Reading a minibinder interface on a GntR C-terminal domain

A tyrosine stands out among the acidic and aliphatic side chains of a mostly helical site on our target, a GntR C-terminal domain-containing protein from Enterobacteriaceae.

The target sequence is: MGKRQLDEINRIRYELELMAVALAVENLTPQDLAELQELLEKLQQAQEKGDMEQIINVNRLFRLAIYHRSNMPILCEMIEQLWVRMGPGLHYLYEAINPAELREHIENYHLLLAALKAKDKEGCRYCLAEIMQQNIAILYQQYNR

The starting minibinder, 72 residues long, is: MEEEIRAIVQRLLGADEAEAKRLAREFMERNPGADPKEIADILRRLFDGAPNEAEEEATYLAFVFFRQVWAE

The two are predicted to dock like this:
Amino acid sequence: MGKRQLDEINRIRYELELMAVALAVENLTPQDLAELQELLEKLQQAQEKGDMEQIINVNRLFRLAIYHRSNMPILCEMIEQLWVRMGPGLHYLYEAINPAELREHIENYHLLLAALKAKDKEGCRYCLAEIMQQNIAILYQQYNR
Amino acid sequence: MEEEIRAIVQRLLGADEAEAKRLAREFMERNPGADPKEIADILRRLFDGAPNEAEEEATYLAFVFFRQVWAE
Repeated sequence: MGKRQLDEINRIRYELELMAVALAVENLTPQDLAELQELLEKLQQAQEKGDMEQIINVNRLFRLAIYHRSNMPILCEMIEQLWVRMGPGLHYLYEAINPAELREHIENYHLLLAALKAKDKEGCRYCLAEIMQQNIAILYQQYNR
Repeated sequence: MEEEIRAIVQRLLGADEAEAKRLAREFMERNPGADPKEIADILRRLFDGAPNEAEEEATYLAFVFFRQVWAE
């Protein structure tokens, strides 16, 4: 995938995923928050083991569990289609990420969960944007060769 | 800069919104070259490493008010 196409995909993802988290924060139940907490614990365990495939899988489950609570199934389908178009890029991301970047990534998820519990819509947007911007910066390293 | 931000978090354990915003503004005035991203990175690390629930909450509130200040 070329840099121009990756840039277009990520600009669209940015808008759609921020919209989804902002809508979802109003609809999350205590059960949803407990599930998200459990997913973060699994993410921490996967980090400790260095299990990159589990990190990728749990990241996906965490994000989708949030976005599904936007109650906008077409939006969720569009987001997943854009993830499919990212294709090998997600694999590159977690192969290229260093331990400090991975720690920051997980720290941002903890802060995002705190924002979700507080019903802090702007905090949710901020934390998700930081996660996405970090991921995009790592992905763009593949074009500096 | 991290020590100063830690001190602000400690003061937020009893502060109201107006005082929290004032502390954040005073910090920015004392540190005019400070990058908002660097401040946010410090607060994120302090949140993750908070020793108790009260300090975790105070760190989160600092994060809220710093975001408000640099958005102005």

Every structure and binding outcome described here is predicted by computation, not measured.

At the start, the binder's helix 3 forms salt bridges from Lys37 to target Glu130 and from Arg44 to target Glu104 and Glu107. It also brings Asp41, Phe47 and Asp48 to the interface. On helix 4, Tyr60 and Phe63 rest against target Leu111, and Arg67 pairs with target Asp120. Each substitution below is made in the binder, on the best design so far.

1. Does the Lys37Asn design gain or lose affinity for the target? It is predicted to lose affinity, so Lys37 stays. The helix 3 lysine forms a salt bridge with target Glu130, which the shorter, neutral asparagine cannot do. That may explain the loss, but this design cannot be placed reliably on the target, so its contacts are unknown.

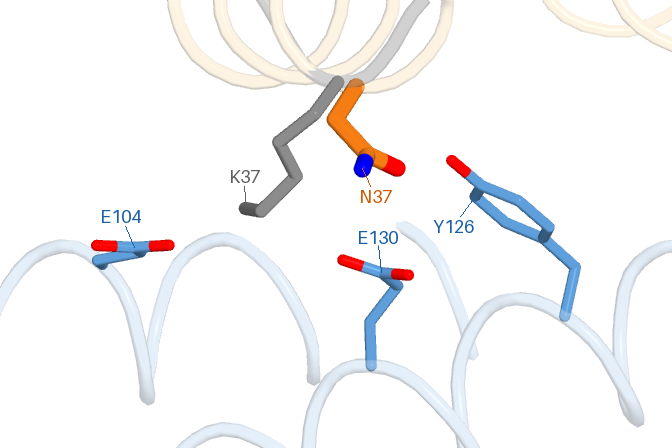
Lys37Asn is shown with the old side chain in gray, the new one in orange, and target Glu104, Tyr126 and Glu130 in blue. Throughout, dashed lines are the polar contacts of just the one model drawn; the description keeps to bonds found in a majority of the models.

2. How would you characterise the binding outcome of Asp48Ala? Predicted binding improves greatly, and the substitution is carried forward. Asp48, on helix 3, presses its negative charge against target Glu107. Alanine keeps the packing without the charge, so the gain probably comes from relieving repulsion.

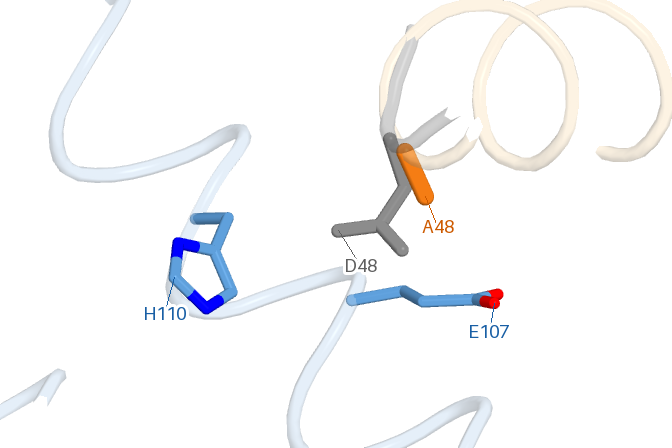
Asp48Ala is shown with target Glu107 and His110.

3. Would swapping the best design so far for the Asp41Arg design improve our binder? No, it is a predicted setback. Asp41, on helix 3, lies near target Glu104 and Glu130, so a positive charge looks attractive. Yet arginine only grazes Glu104, and binder Arg44 loses its salt bridge to target Glu107. Disturbing that neighbour may outweigh any relief of repulsion.

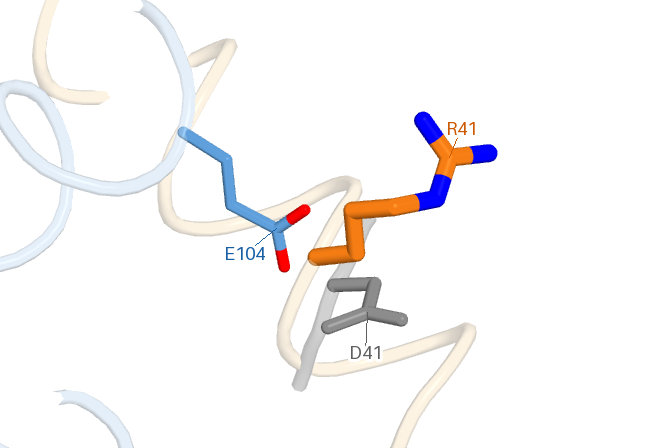
Asp41Arg is shown with target Glu104.

4. Does Arg45Lys raise or lower affinity? Neither, as predicted affinity is about the same, and Arg45 is retained. Either side chain merely brushes target Glu107 from helix 3, so exchanging one positive residue for another here seems to matter little.

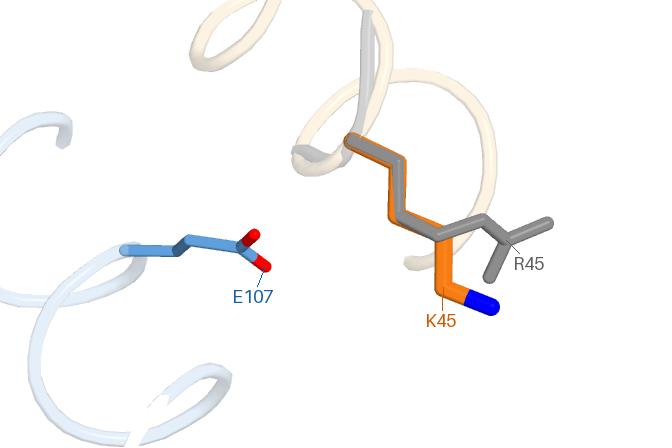
Arg45Lys is shown with target Glu107.

5. What does Arg44Lys do to binding? Modelled binding is severely impaired. From helix 3, Arg44 lies against target Glu104, Glu107 and Asn108 and forms salt bridges with those glutamates. Lysine instead hydrogen-bonds to Asn108, touches target Leu111 and pairs with target Glu130. Charge alone appears insufficient: arginine's broad guanidinium group can span neighbouring carboxylates more readily than lysine's amine can.

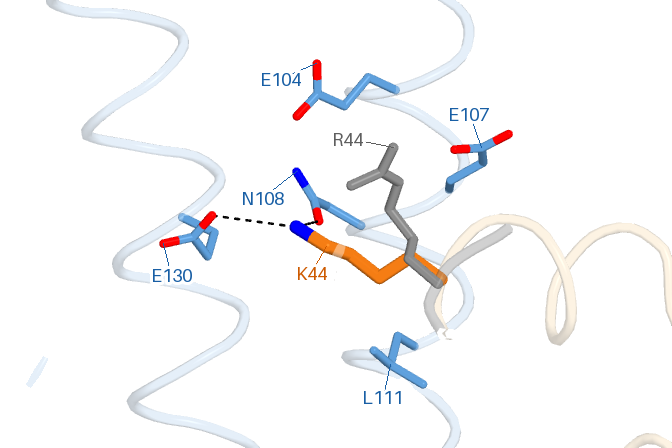
Arg44Lys is shown with target Glu104, Glu107, Asn108, Leu111 and Glu130.

6. Would adopting Asp41His give us a better binder? No, the prediction is a step backward. Histidine removes the like charge near target Glu104 and Glu130 but hardly reaches Glu104, while binder Arg44 loses its packing and salt bridge with that residue. As with arginine at position 41, the cost seems to fall on Arg44.

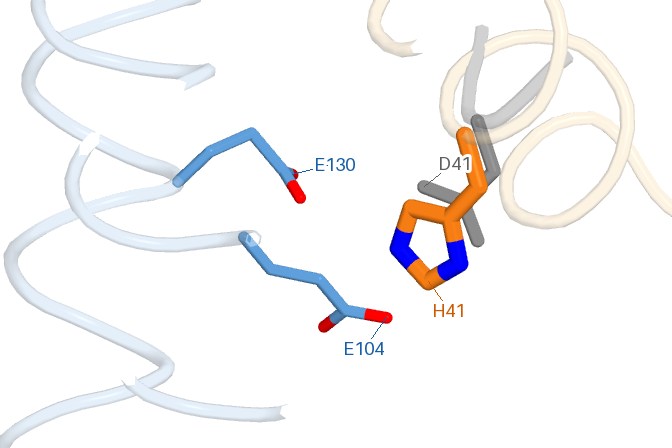
Asp41His is shown with target Glu104 and Glu130.

7. Is affinity gained or lost with Phe63Lys? Predicted affinity falls sharply. Phe63, on helix 4, nestles against target Leu111, Tyr126 and Cys127. The lysine design has no dependable bound structure, but a charged group is probably a poor replacement for a ring on this largely nonpolar patch.

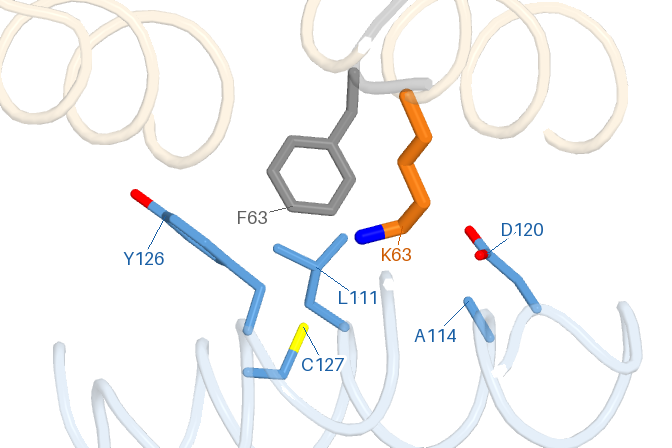
Phe63Lys is laid onto the earlier design's pose, with target Leu111, Ala114, Asp120, Tyr126 and Cys127.

8. How does binding respond to Tyr60Trp? It is predicted to be much weaker. Tyr60, on helix 4, covers target Leu111, Ala114, Ala115 and Asp120 and hydrogen-bonds to the aspartate. Tryptophan is bulkier and lacks the hydroxyl. Either difference could matter, though the new complex is too uncertain to tell us which.

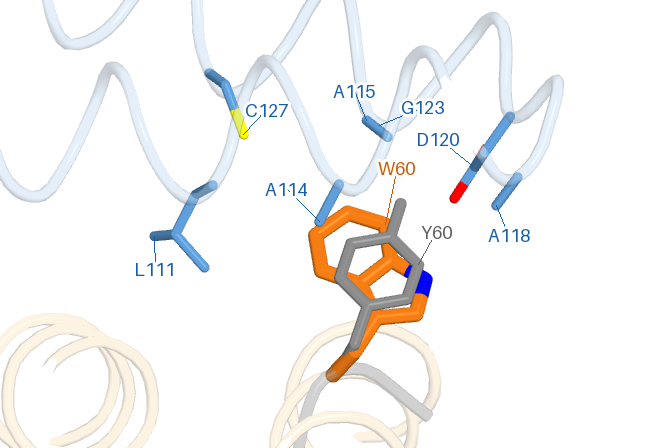
Tyr60Trp is shown with target residues including Leu111, Ala114, Ala115 and Asp120.

9. Would the Ala40Trp design improve on the best design so far? No, it is a computed setback. Ala40, on helix 3, touches target Tyr126. Tryptophan keeps that contact and adds a hydrogen bond to the same residue, so the contacts do not explain the loss. The large ring may be awkward to accommodate.

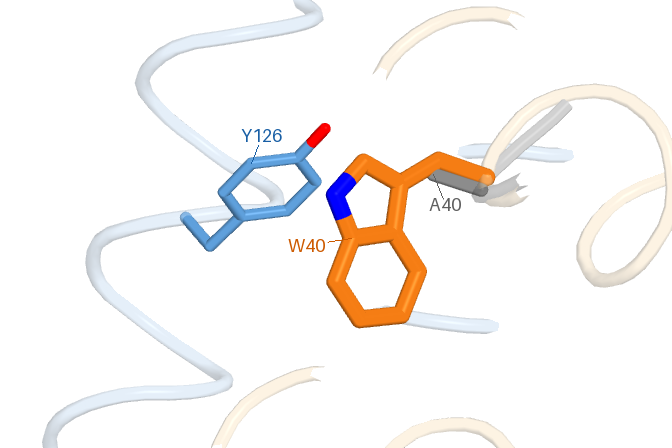
Ala40Trp is shown with target Tyr126.

10. Does the Tyr60Ala design gain or lose affinity? It is expected to lose a great deal, and no trustworthy binding arrangement emerges. A methyl group can neither cover the surface around target Leu111 nor hydrogen-bond to target Asp120. Since tryptophan also fares badly, the position seems to need tyrosine's particular shape, its hydroxyl, or both.

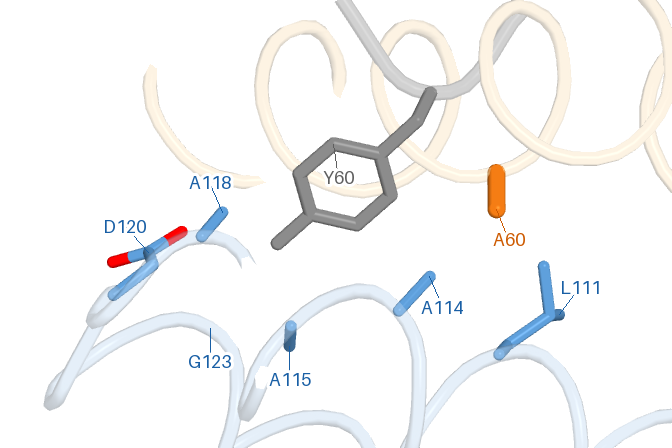
Tyr60Ala is shown with target residues including Leu111, Ala114, Ala115 and Asp120.

11. How would you describe binding after Ala40Leu? It is essentially unchanged in the prediction, so Ala40 stays. Leucine leans on target Tyr126 as alanine does, and binder Asp41 no longer sits close to target Glu104, with no net benefit. Position 40 apparently tolerates a medium side chain better than tryptophan's bulk.

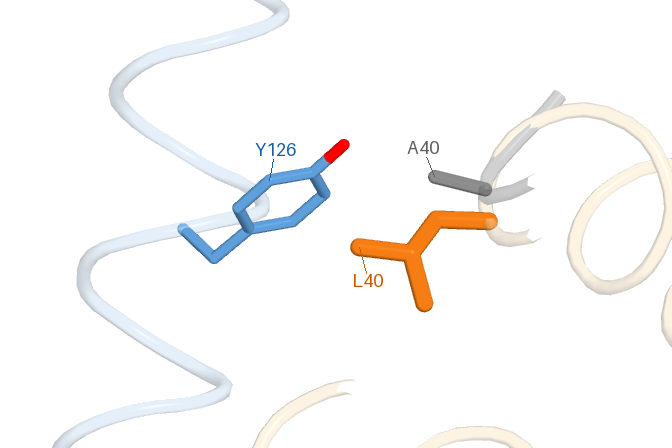
Ala40Leu is shown with target Tyr126.

12. Would switching to Phe65Gly improve our binder? Yes, it is a predicted improvement, and it joins Asp48Ala in the best design so far. Neither phenylalanine nor glycine at this helix 4 position makes a lasting contact with the target, so the contacts offer no explanation. An indirect effect on how the binder's helices settle is possible.

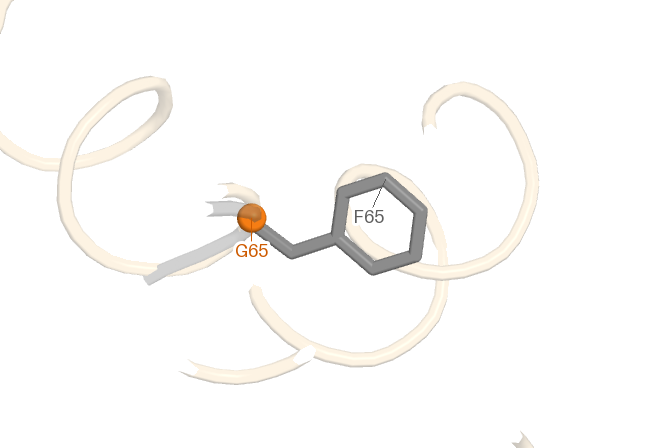
Phe65Gly is shown with no target residue near enough to draw.

13. Does Arg44Leu strengthen or weaken affinity? Predicted affinity is far weaker. Leucine fits against target Glu107, Asn108 and Leu111 but cannot form arginine's salt bridges to Glu104 and Glu107, which is probably the main cost. Elsewhere, binder Arg67 gains contact with target Gly123, while binder Phe63 parts from target Tyr126 and Cys127.

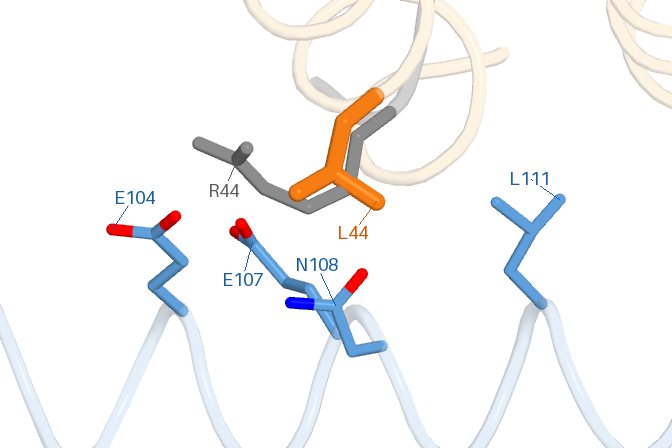
Arg44Leu is shown with target Glu104, Glu107, Asn108 and Leu111.

14. What is the binding outcome of Arg44Lys now that the binder carries Gly65? Modelled binding is impaired. Lysine again hydrogen-bonds to target Asn108 and pairs with Glu130 in place of Glu104 and Glu107, and binder Ala48 loses touch with Glu107. The drop is less severe than before, but it too suggests that the choice of salt-bridge partner matters.

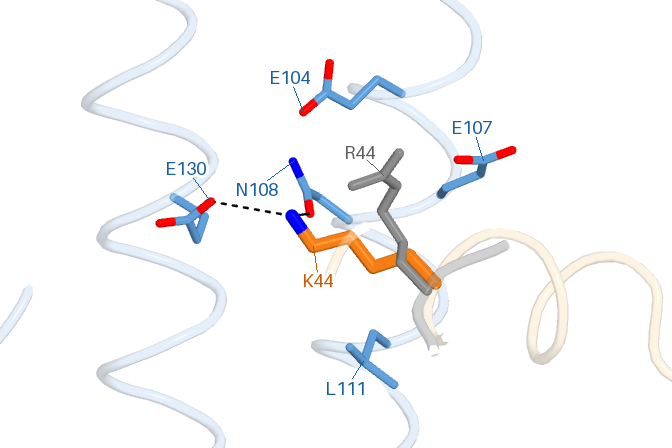
Arg44Lys is shown with target Glu104, Glu107, Asn108, Leu111 and Glu130.

15. Would trading the best design so far for the Phe47Val design help? Yes, predicted binding improves, and Val47 is kept. Phe47, on helix 3, contacts target His110, Leu111 and Ala114, whereas valine retains only Leu111. However, binder Ala48 now reaches target His110, binder Tyr60 reaches target Ala118, and binder Glu56 forms a salt bridge with target Lys117. In exchange, the binder gives up Lys37's salt bridge to Glu130, Phe63's contact with Cys127 and Arg67's with Tyr126. The smaller side chain may let the binder settle into a better position.

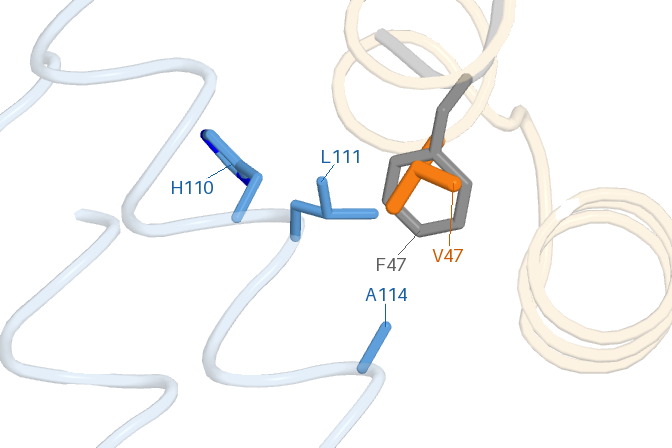
Phe47Val is shown with target His110, Leu111 and Ala114.

16. Does the Arg44His design gain or lose affinity? It suffers a large predicted loss, so Arg44 stays. Histidine meets target Glu107 and Leu111 and hydrogen-bonds to Asn108, but the salt bridges to Glu104 and Glu107 vanish, probably because it is shorter and mostly neutral. New contacts from binder Val47 to target His110 and from binder Arg67 to target Tyr126 do not compensate.

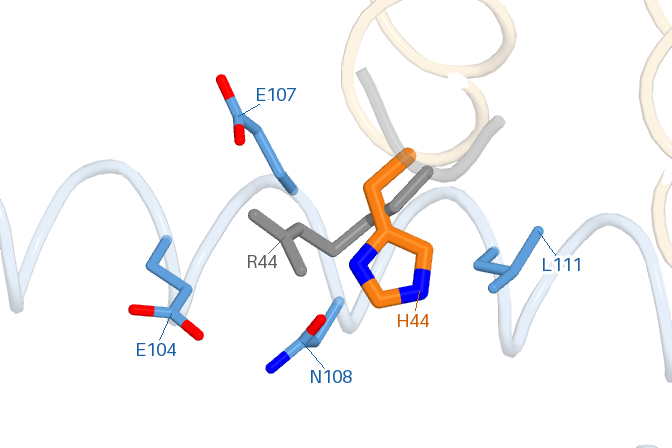
Arg44His is shown with target Glu104, Glu107, Asn108 and Leu111.

The best design overall combines Phe47Val, Asp48Ala and Phe65Gly. It is predicted to bind far better than the start, and its interface is modelled with confidence.

Its sequence is: MEEEIRAIVQRLLGADEAEAKRLAREFMERNPGADPKEIADILRRLVAGAPNEAEEEATYLAFVGFRQVWAE

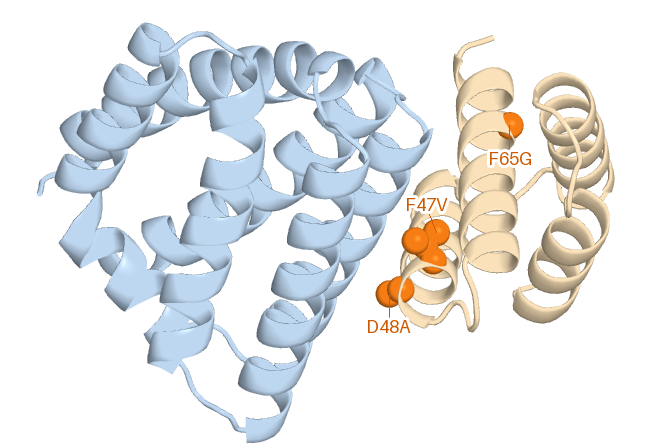
The whole final complex is shown with the target in pale blue, the binder in pale orange, and the side chains that differ from the start as orange spheres.

What, then, does this target want from a binder? On helix 3, the predictions favor arginine at position 44, bridging target Glu104 and Glu107, over lysine, leucine or histidine. They prefer small, uncharged alanine to aspartate at 48, beside Glu107, and compact valine to phenylalanine at 47. Removing a like charge is not always rewarded, since Asp41 does better than arginine or histidine, each of which disturbs Arg44.

On helix 4, the predictions favor tyrosine at 60, covering the patch around target Leu111 and hydrogen-bonding to Asp120, and phenylalanine at 63, against target Leu111 and Tyr126. Binder Glu56 and Arg67 flank these rings with salt bridges to target Lys117 and Asp120, though neither is tested by substitution. Glycine is preferred to phenylalanine at 65 for reasons that remain unclear.

The predictions argue against tryptophan at binder positions 40 and 60, alanine at 60 and lysine at 63. They also disfavor asparagine at 37 in the starting design, although the best design does without the Lys37 salt bridge. Above all, they favor keeping Arg44, Tyr60 and Phe63, the residues that appear to carry the interface.